Q: The target is a helix-turn-helix transcriptional regulator from Eggerthellaceae.

Target sequence: MNGDFKIGLGTAIRMRRAKANLKKEQFALMVGINRLTLRKIESGTANPQLDVLLKIANGLDVPISTLFFEGEALAREFAEKRPFA

Starting antibody Fv, numbered sequentially along each chain: VH: DVQLQESGPSLVKPSQTLSLTCSVTGDSITLRPWSWIRKFPGNRLEYMGYVSVGGDASYNPSLKSRISITRDTSKNQYYLDLNSVTTEDTATYYCANYTGRYWGQGTLVTVSA VL: DIVLTQSPATLSVTPGNSVSLSCRASQSVGFALHWYQQKSHESPRLLIKAADTLVSGIPSRFSGSGSGTDFTLSINSVETEDFGMYFCQQRYNGRVTFGGGTKLEIK

The predicted pose of the binder on its target:
């Protein structure tokens, strides 16, 4: 469940960044985070501090609550697609 | 409730440096990238550059030899310096956050002998 | 640089009618096209972000569509407060450009 949420949240961030036509390296610089940290967040393998998520949300021009809502929705979708649970 | 206000001279002589301040209230400037934009007579907008959350600047290449964007996080202000101005730099100058959600009210700067 | 071409330059409309404003990019920007309104003596106001996303607080008579190189801002049933300049903007890799603008004026 926690792993699915981190993957869902990372996916929501990646999708919004891509729609805004922001390459990963440029976005990381713009929001003041390490590119490796952004990669780990987007892949769902990081446990970022709240300030990092706020910087990302501000860079995407969305409330952080929107990212969490989308992350939860995607996490549910990923869990439903798992074979033979 | 984020508010931005430009301040600085309204008249600058050719060859001098145009220096403007943007004062930000209602949010820390360390949490967003911040931009300078100008509007020329005739309603043409030009993006000048931004300062990132980490304090690095990115500039419009057409201005890169003349422009500096810096900030002072203790004052919650960021700055525009434009060197070697000509009458073609006459414009209304705006500060704004990078995504364009928040804007200052703009300040007209005239470059004239 | 990505050149944004807005048409028409001036659009005259009677309040109550609907209009569409065009923005064409010289190369694809995907969905990364944003729309601003600027009335006389005011700062620009963001209306639409990422081609089609209405910004909070903007009236629902405004909408955006398109992707790639061709984008449209639509105003359904223009109101008197809608007259002014409209600009499109793209932000590819931090190299931000604006269109030349469309002036919306009363007929």
């Amino acid at each position: 469940m926690n792993g699915d949420f981190k993957i869902g949240l990372g996916t929501a961030i990646r999708m919004r960044r891509a729609k805004a036509n922001l390459k990963k390296e440029q976005f990381a610089l713009m929001v003041g985070i390490n590119r490796l940290t952004l990669r780990k967040i987007e892949s769902g393998t990081a446990n970022p501090q709240l300030d990092v998520l706020l910087k990302i949300a501000n860079g995407l021009d969305v409330p952080i609550s929107t990212l969490f809502f989308e992350g939860e929705a995607l996490a549910r979708e990923f869990a439903e697609k798992r074979p033979f649970a | 409730d984020v508010q931005l206000q430009e301040s600085g001279p309204s008249l600058v002589k050719p060859s001098q440096t145009l220096s403007l301040t943007c004062s930000v209230t209602g949010d820390s400037i360390t949490l967003r990238p911040w931009s300078w934009i100008r509007k020329f007579p005739g309603n043409r907008l030009e993006y000048m550059g931004y300062v990132s959350v980490g304090g690095d600047a990115s500039y419009n290449p057409s201005l890169k030899s003349r422009i500096s964007i810096t900030r002072d996080t203790s004052k919650n202000q960021y700055y525009l310096d434009l060197n070697s101005v000509t009458t073609e730099d006459t414009a209304t100058y705006y500060c704004a956050n990078y995504t364009g959600r928040y804007w200052g009210q703009g300040t007209l700067v005239t470059v004239s002998a | 640089d990505i050149v944004l071409t807005q048409s028409p330059a001036t659009l005259s409309v009677t309040p109550g009618n609907s209009v569409s404003l065009s923005c064409r990019a010289s190369q694809s920007v995907g969905f990364a096209l944003h729309w601003y309104q600027q009335k006389s003596h005011e700062s620009p106001r963001l209306l639409i972000k990422a081609a089609d996303t209405l910004v909070s607080g903007i009236p629902s008579r405004f909408s955006g569509s398109g992707s790639g190189t061709d984008f449209t801002l639509s105003i359904n049933s223009v109101e008197t407060e809608d007259f002014g300049m409209y600009f499109c903007q793209q932000r590819y890799n931090g190299r931000v450009t604006f269109g030349g603008g469309t002036k919306l004026e009363i007929k």

A: All structures and outcomes here come from computation, not experiment.

Q: Does light G94A bring about stronger binding than the starting design?

A: Yes, much stronger binding is predicted, making this the current lead. In CDR-L3, glycine only grazes target Q26, whereas alanine packs against it. The methyl may also steady the loop, since neighbouring light N93 gains a backbone hydrogen bond with target N21.

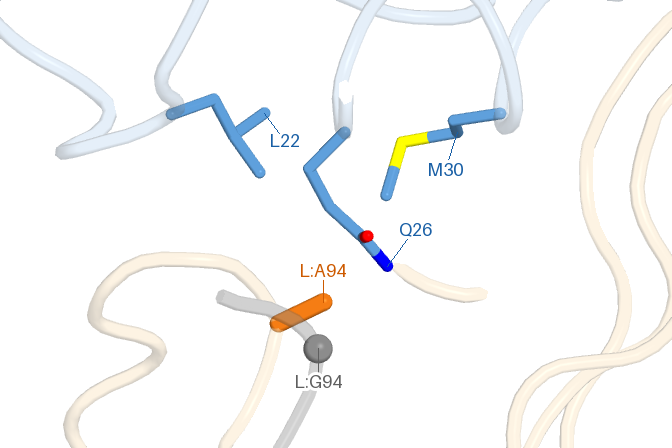
Light G94A beside target L22, Q26 and M30, with the old residue gray, the new orange and the target blue. Throughout, dashed lines are the polar contacts of just the one model drawn; the description keeps to bonds found in a majority of the models.

Q: What does heavy Y98T + light K49I do to binding?

A: It greatly weakens predicted binding, leaving no reliable pose. The CDR-H3 ring that rests on target M30 is removed, along with a framework lysine near target D61; either loss could matter.

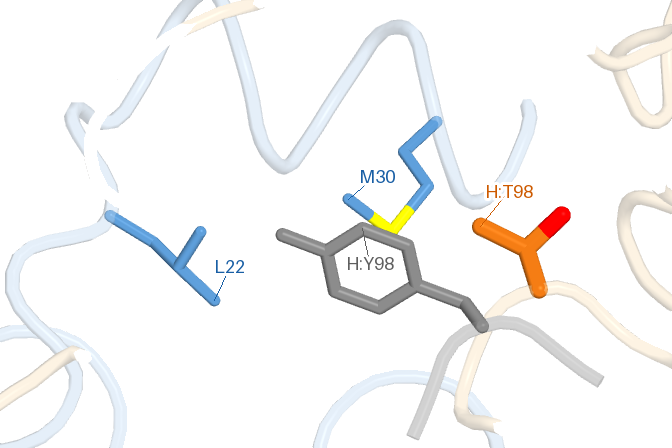
Heavy Y98T with target L22 and M30.

Q: Any binding penalty from heavy V53I + light Y92K?

A: None; it's a predicted bonus, and both edits carry forward. The longer isoleucine in CDR-H2 keeps valine's backbone bond to target M30 and packing on V31 and K55, and also reaches N58. Lysine, like tyrosine, lies against target N21. Neither edit can be credited separately.

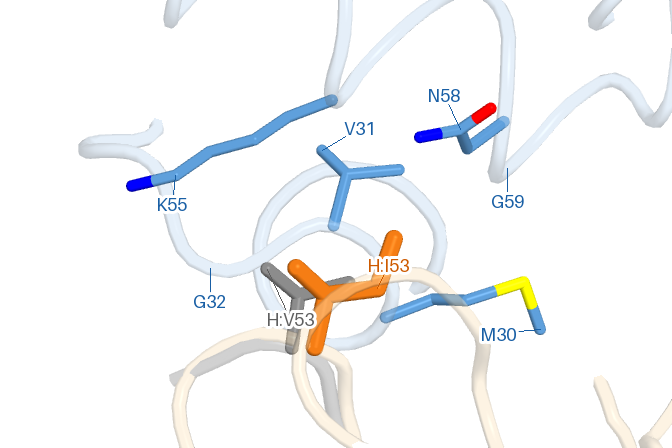
Heavy V53I among target M30, V31, K55 and N58.

Q: Does heavy L31N + heavy Y98F sacrifice binding strength?

A: No, modelled strength is preserved, though the current lead stays. Phenylalanine still covers target M30, suggesting that tyrosine's hydroxyl is dispensable.

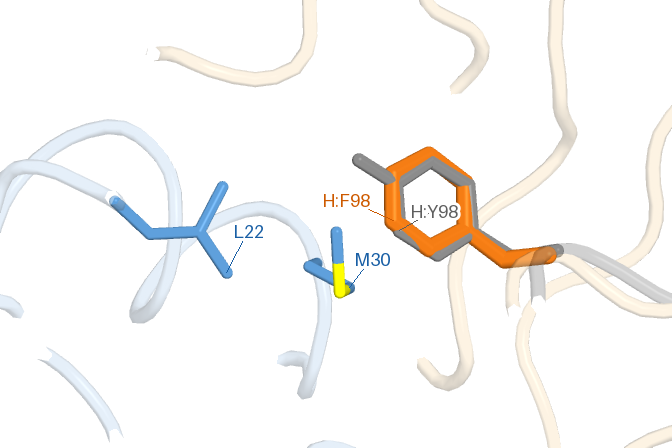
Heavy Y98F near target L22 and M30.

Q: Does heavy L31N alone represent an improvement?

A: No; predicted binding is neither better nor worse, so the current lead stands. This CDR-H1 position hydrogen-bonds to target N58 through its backbone, which either residue can do.

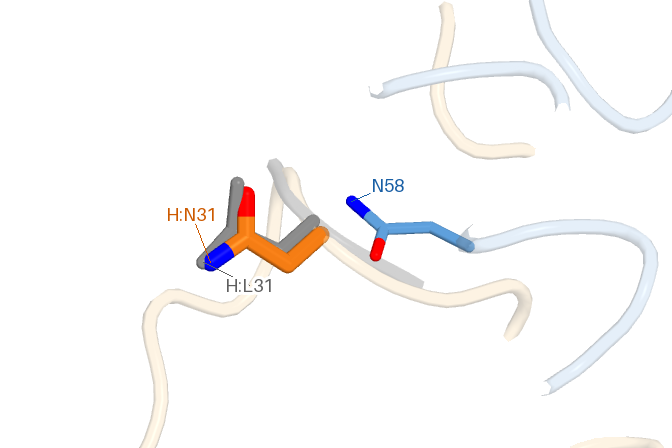
Heavy L31N beside target N58.

Q: Does heavy R101Y + light N93T make the binder stick better?

A: No, binding is computed to be far worse, with no dependable pose. Heavy R101 has no consistent contact in the current lead, but light N93 hydrogen-bonds to the backbone of target N21 and K23. Branched threonine may disturb that arrangement, though the edits aren't separated.

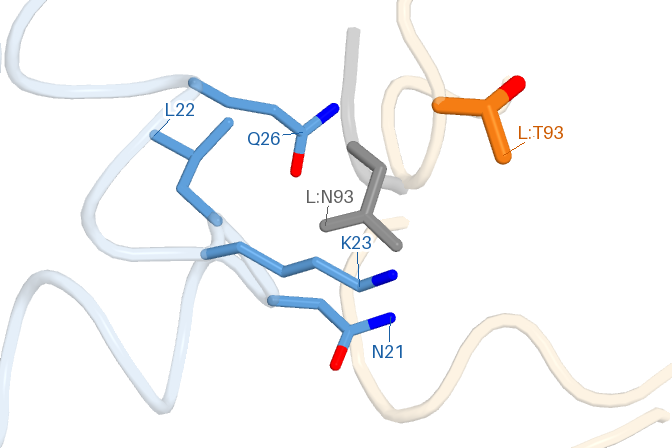
Light N93T with target N21, L22, K23 and Q26.

Q: Does heavy L31N + heavy P33I + heavy D56E + light R95K bring stronger binding?

A: Yes, stronger binding is predicted, and all four enter the current lead. Isoleucine replaces proline against target M30, perhaps giving that greasy side chain a better hydrophobic partner, and light A94 now reaches it too. Heavy N31 retains the backbone bond; the other two positions make no steady contact before or after. The gain belongs to the set.

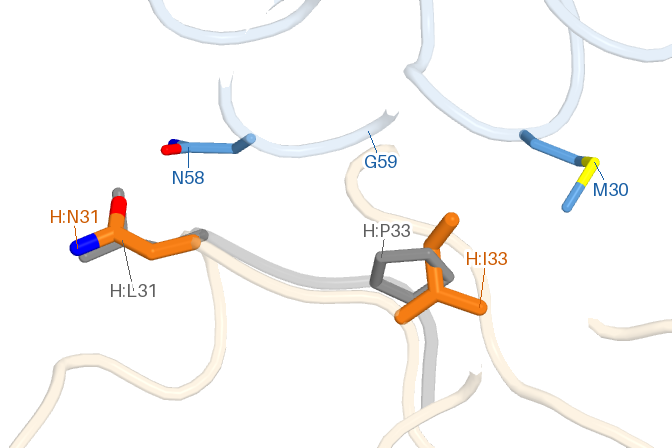
Heavy P33I + heavy L31N near target M30, N58 and G59.

Q: What does light K92T + light A94L do to binding?

A: It sharply weakens modelled binding. Threonine trades packing on target N21 for a hydrogen bond. Leucine still touches target Q26 and M30, but heavy Y50 loses its hydrogen bond to that glutamine, possibly through crowding.

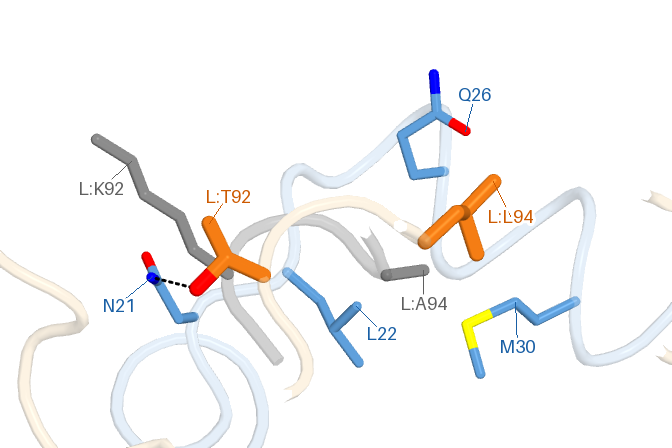
Light K92T + light A94L with target N21, Q26 and M30.

Q: Any penalty from light N93S?

A: Yes, a large predicted penalty. Asparagine bonds to the backbone of target N21 and K23 and packs against K23 and Q26; serine sustains none of this. The shorter side chain probably cannot secure the loop here.

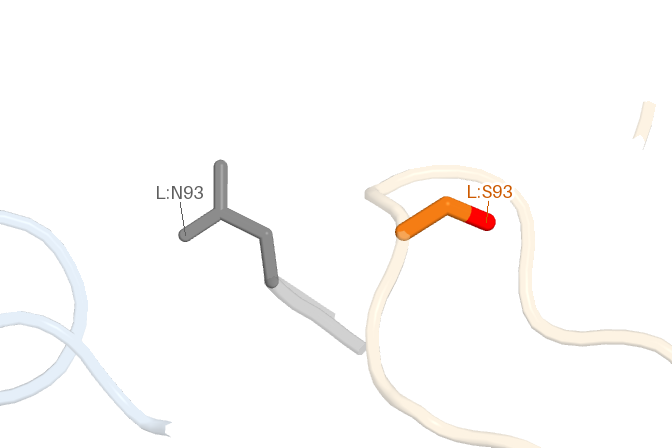
Light N93S, with the old binder overlaid on the new pose.

Q: Does heavy I53V + light R91N + light K92Y + light N93D sacrifice strength?

A: Yes, a great deal in the prediction, and no credible pose emerges. Two edits restore starting residues, and light R91 only skims the target. Aspartate lacks the amide donor of light N93, a plausible problem beside the target backbone, but four edits obscure the cause.

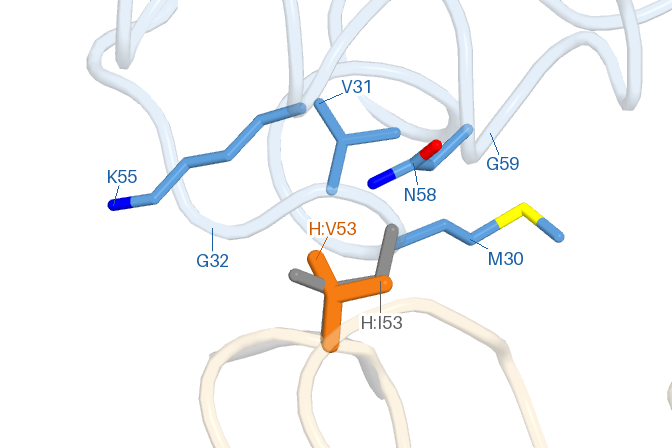
Heavy I53V, overlaid on the earlier pose, near target M30, V31 and N58.

Q: Is the heavy Y98R variant an improvement?

A: No, a major predicted regression. Arginine still touches target M30, but a flexible, charged side chain probably suits methionine less than an aromatic ring does. The salt bridge from heavy R32 to target D61 also disappears.

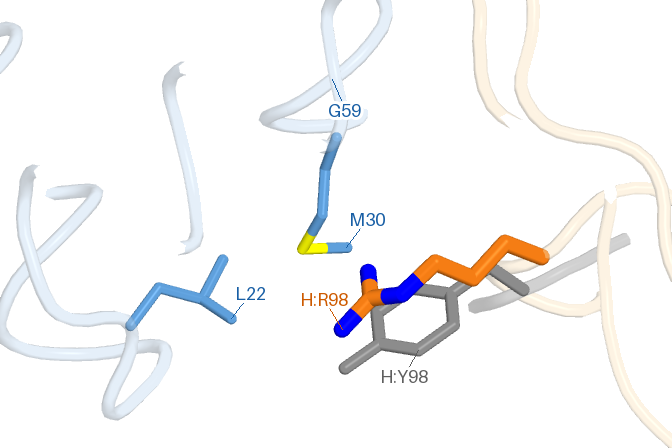
Heavy Y98R with target L22, M30 and G59.

Q: Does heavy I53H + light K92N help the binder stick?

A: No, expected binding is much worse. Histidine keeps the backbone bond to target M30 but loses N58, while asparagine replaces packing on target N21 with a hydrogen bond. Target D61 gains light K49 as a partner but loses heavy R32 and T99.

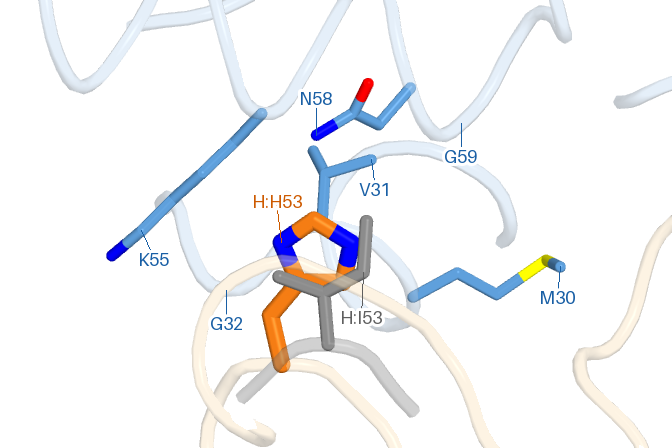
Heavy I53H among target M30, V31, K55 and N58.

Q: Does light G30Y + light N93Q bind more strongly than the current lead?

A: No, predicted binding weakens greatly. Tyrosine in CDR-L1 adds packing on target A18 and K19, but light V29 loses its bond to target N21. Glutamine bonds to target Q26 instead of the N21 and K23 backbone, suggesting that the amide's reach matters.

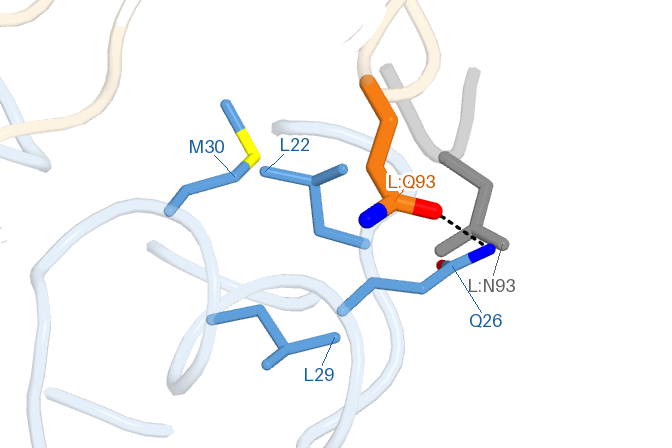
Light N93Q near target Q26 and M30, with the old binder overlaid on the new pose.

Q: What does heavy I53F do to binding?

A: It weakens computed binding substantially. Phenylalanine retains isoleucine's contacts and adds target K55, but the pose shifts, and heavy R32 and T99 lose their bonds to target D61. The ring may be too bulky.

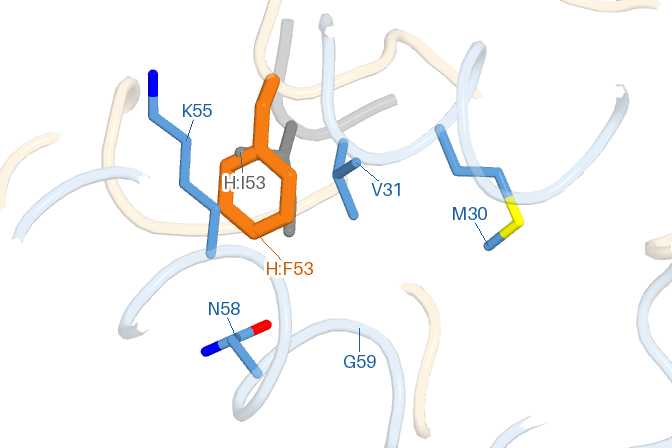
Heavy I53F beside target M30, V31, K55 and N58.

Q: Any penalty from heavy R32D + heavy T99N + heavy R101H + light K92Y?

A: Yes, a steep one is predicted. Both arginine salt bridges to target D61 vanish, and histidine's hydrogen bond is probably a poor substitute. Asparagine bonds to target N58 rather than D61. Tyrosine contacts target N21, but light V29 and N93 lose their bonds there, so the cost may be shared.

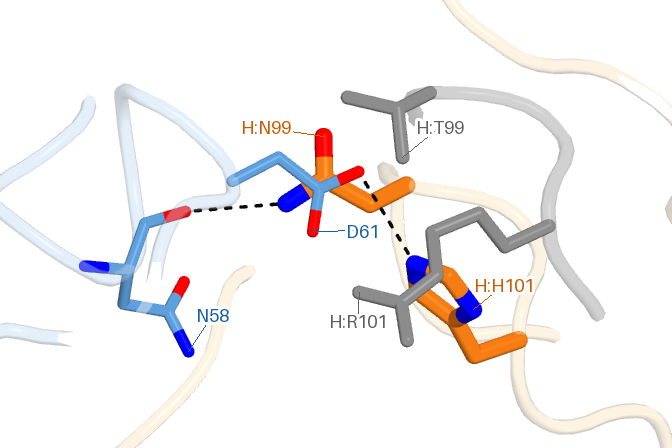
Heavy T99N + heavy R101H with target N58 and D61.

Q: Does heavy Y50R + heavy G54S + heavy T99S + heavy R101Y sacrifice strength?

A: Yes, predicted strength falls greatly, and the pose is unresolved. In the current lead, heavy Y50 engages target Q26 and M30, heavy G54 brushes the surface, and heavy T99 and R101 bond to target D61. No single edit can be blamed.

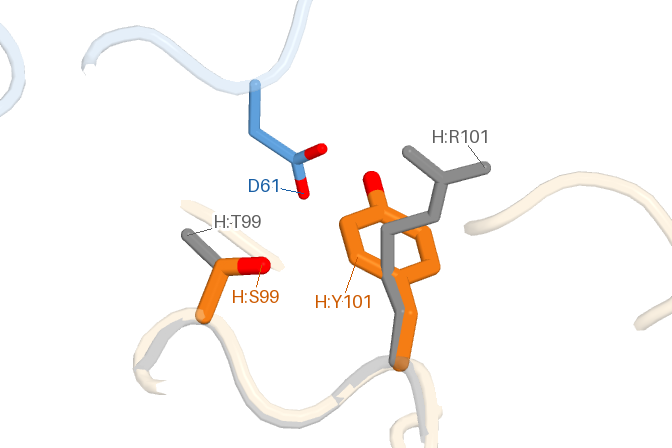
Heavy T99S + heavy R101Y, overlaid on the earlier pose, beside target D61.

Q: Does heavy S52T represent an improvement?

A: No; modelled binding is about level, and serine stays. Both small CDR-H2 residues sit against target M30, so the extra methyl seems to add little.

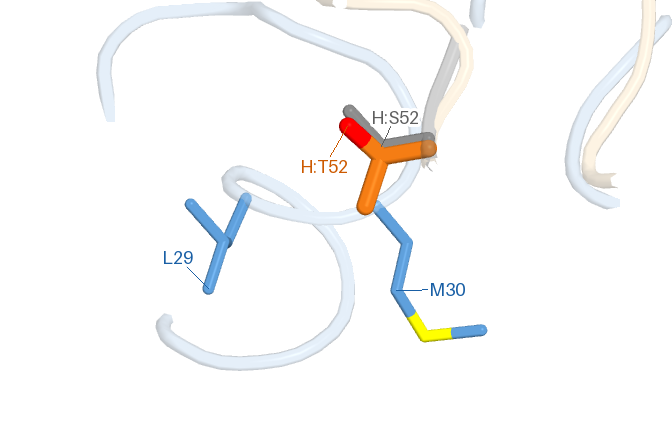
Heavy S52T near target L29 and M30.

Q: Does heavy I33K make the binder stick better?

A: No, predicted binding is far worse, without a trustworthy pose. Isoleucine packs against target M30, and lysine would probably bring an unpaired charge into that hydrophobic cluster.

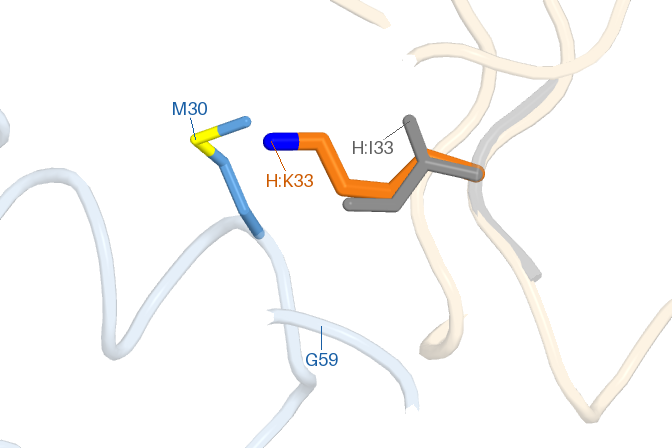
Heavy I33K, overlaid on the earlier pose, with target M30 and G59.

Q: Which design is best overall?

A: The one carrying heavy L31N + P33I + V53I + D56E and light Y92K + G94A + R95K. It is predicted to bind far better than the start, with a confidently modelled interface.

Its sequence: VH: DVQLQESGPSLVKPSQTLSLTCSVTGDSITNRIWSWIRKFPGNRLEYMGYVSIGGEASYNPSLKSRISITRDTSKNQYYLDLNSVTTEDTATYYCANYTGRYWGQGTLVTVSA VL: DIVLTQSPATLSVTPGNSVSLSCRASQSVGFALHWYQQKSHESPRLLIKAADTLVSGIPSRFSGSGSGTDFTLSINSVETEDFGMYFCQQRKNAKVTFGGGTKLEIK

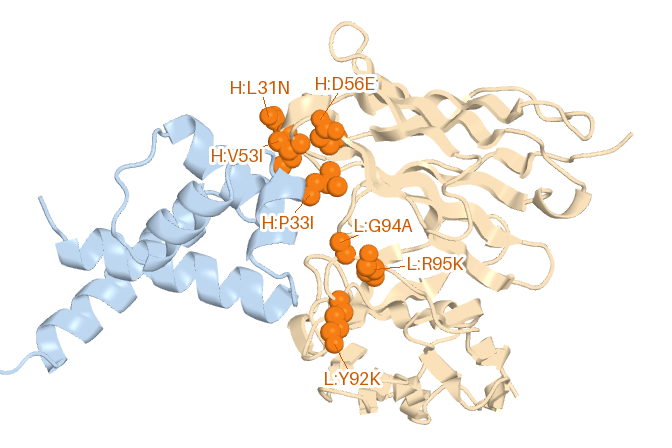
The final complex, with the target pale blue, the binder pale orange and changed side chains as orange spheres.

Q: What does this target want from a binder?

A: The predictions favor uncharged packing around target M30: isoleucine at heavy 33 and 53, aromatic rings at heavy 50 and 98, serine or threonine at heavy 52, and alanine at light 94. On one flank they favor asparagine at light 93, bonding to the backbone of target N21 and K23. On the other, they favor heavy R32, T99 and R101 around the acidic target D61, although those positions change only in combined edits.

They disfavor positive charge at heavy 33 or 98, rings at heavy 53, replacing light N93 and, less certainly, extra bulk at light 94 or short polar residues in place of light K92.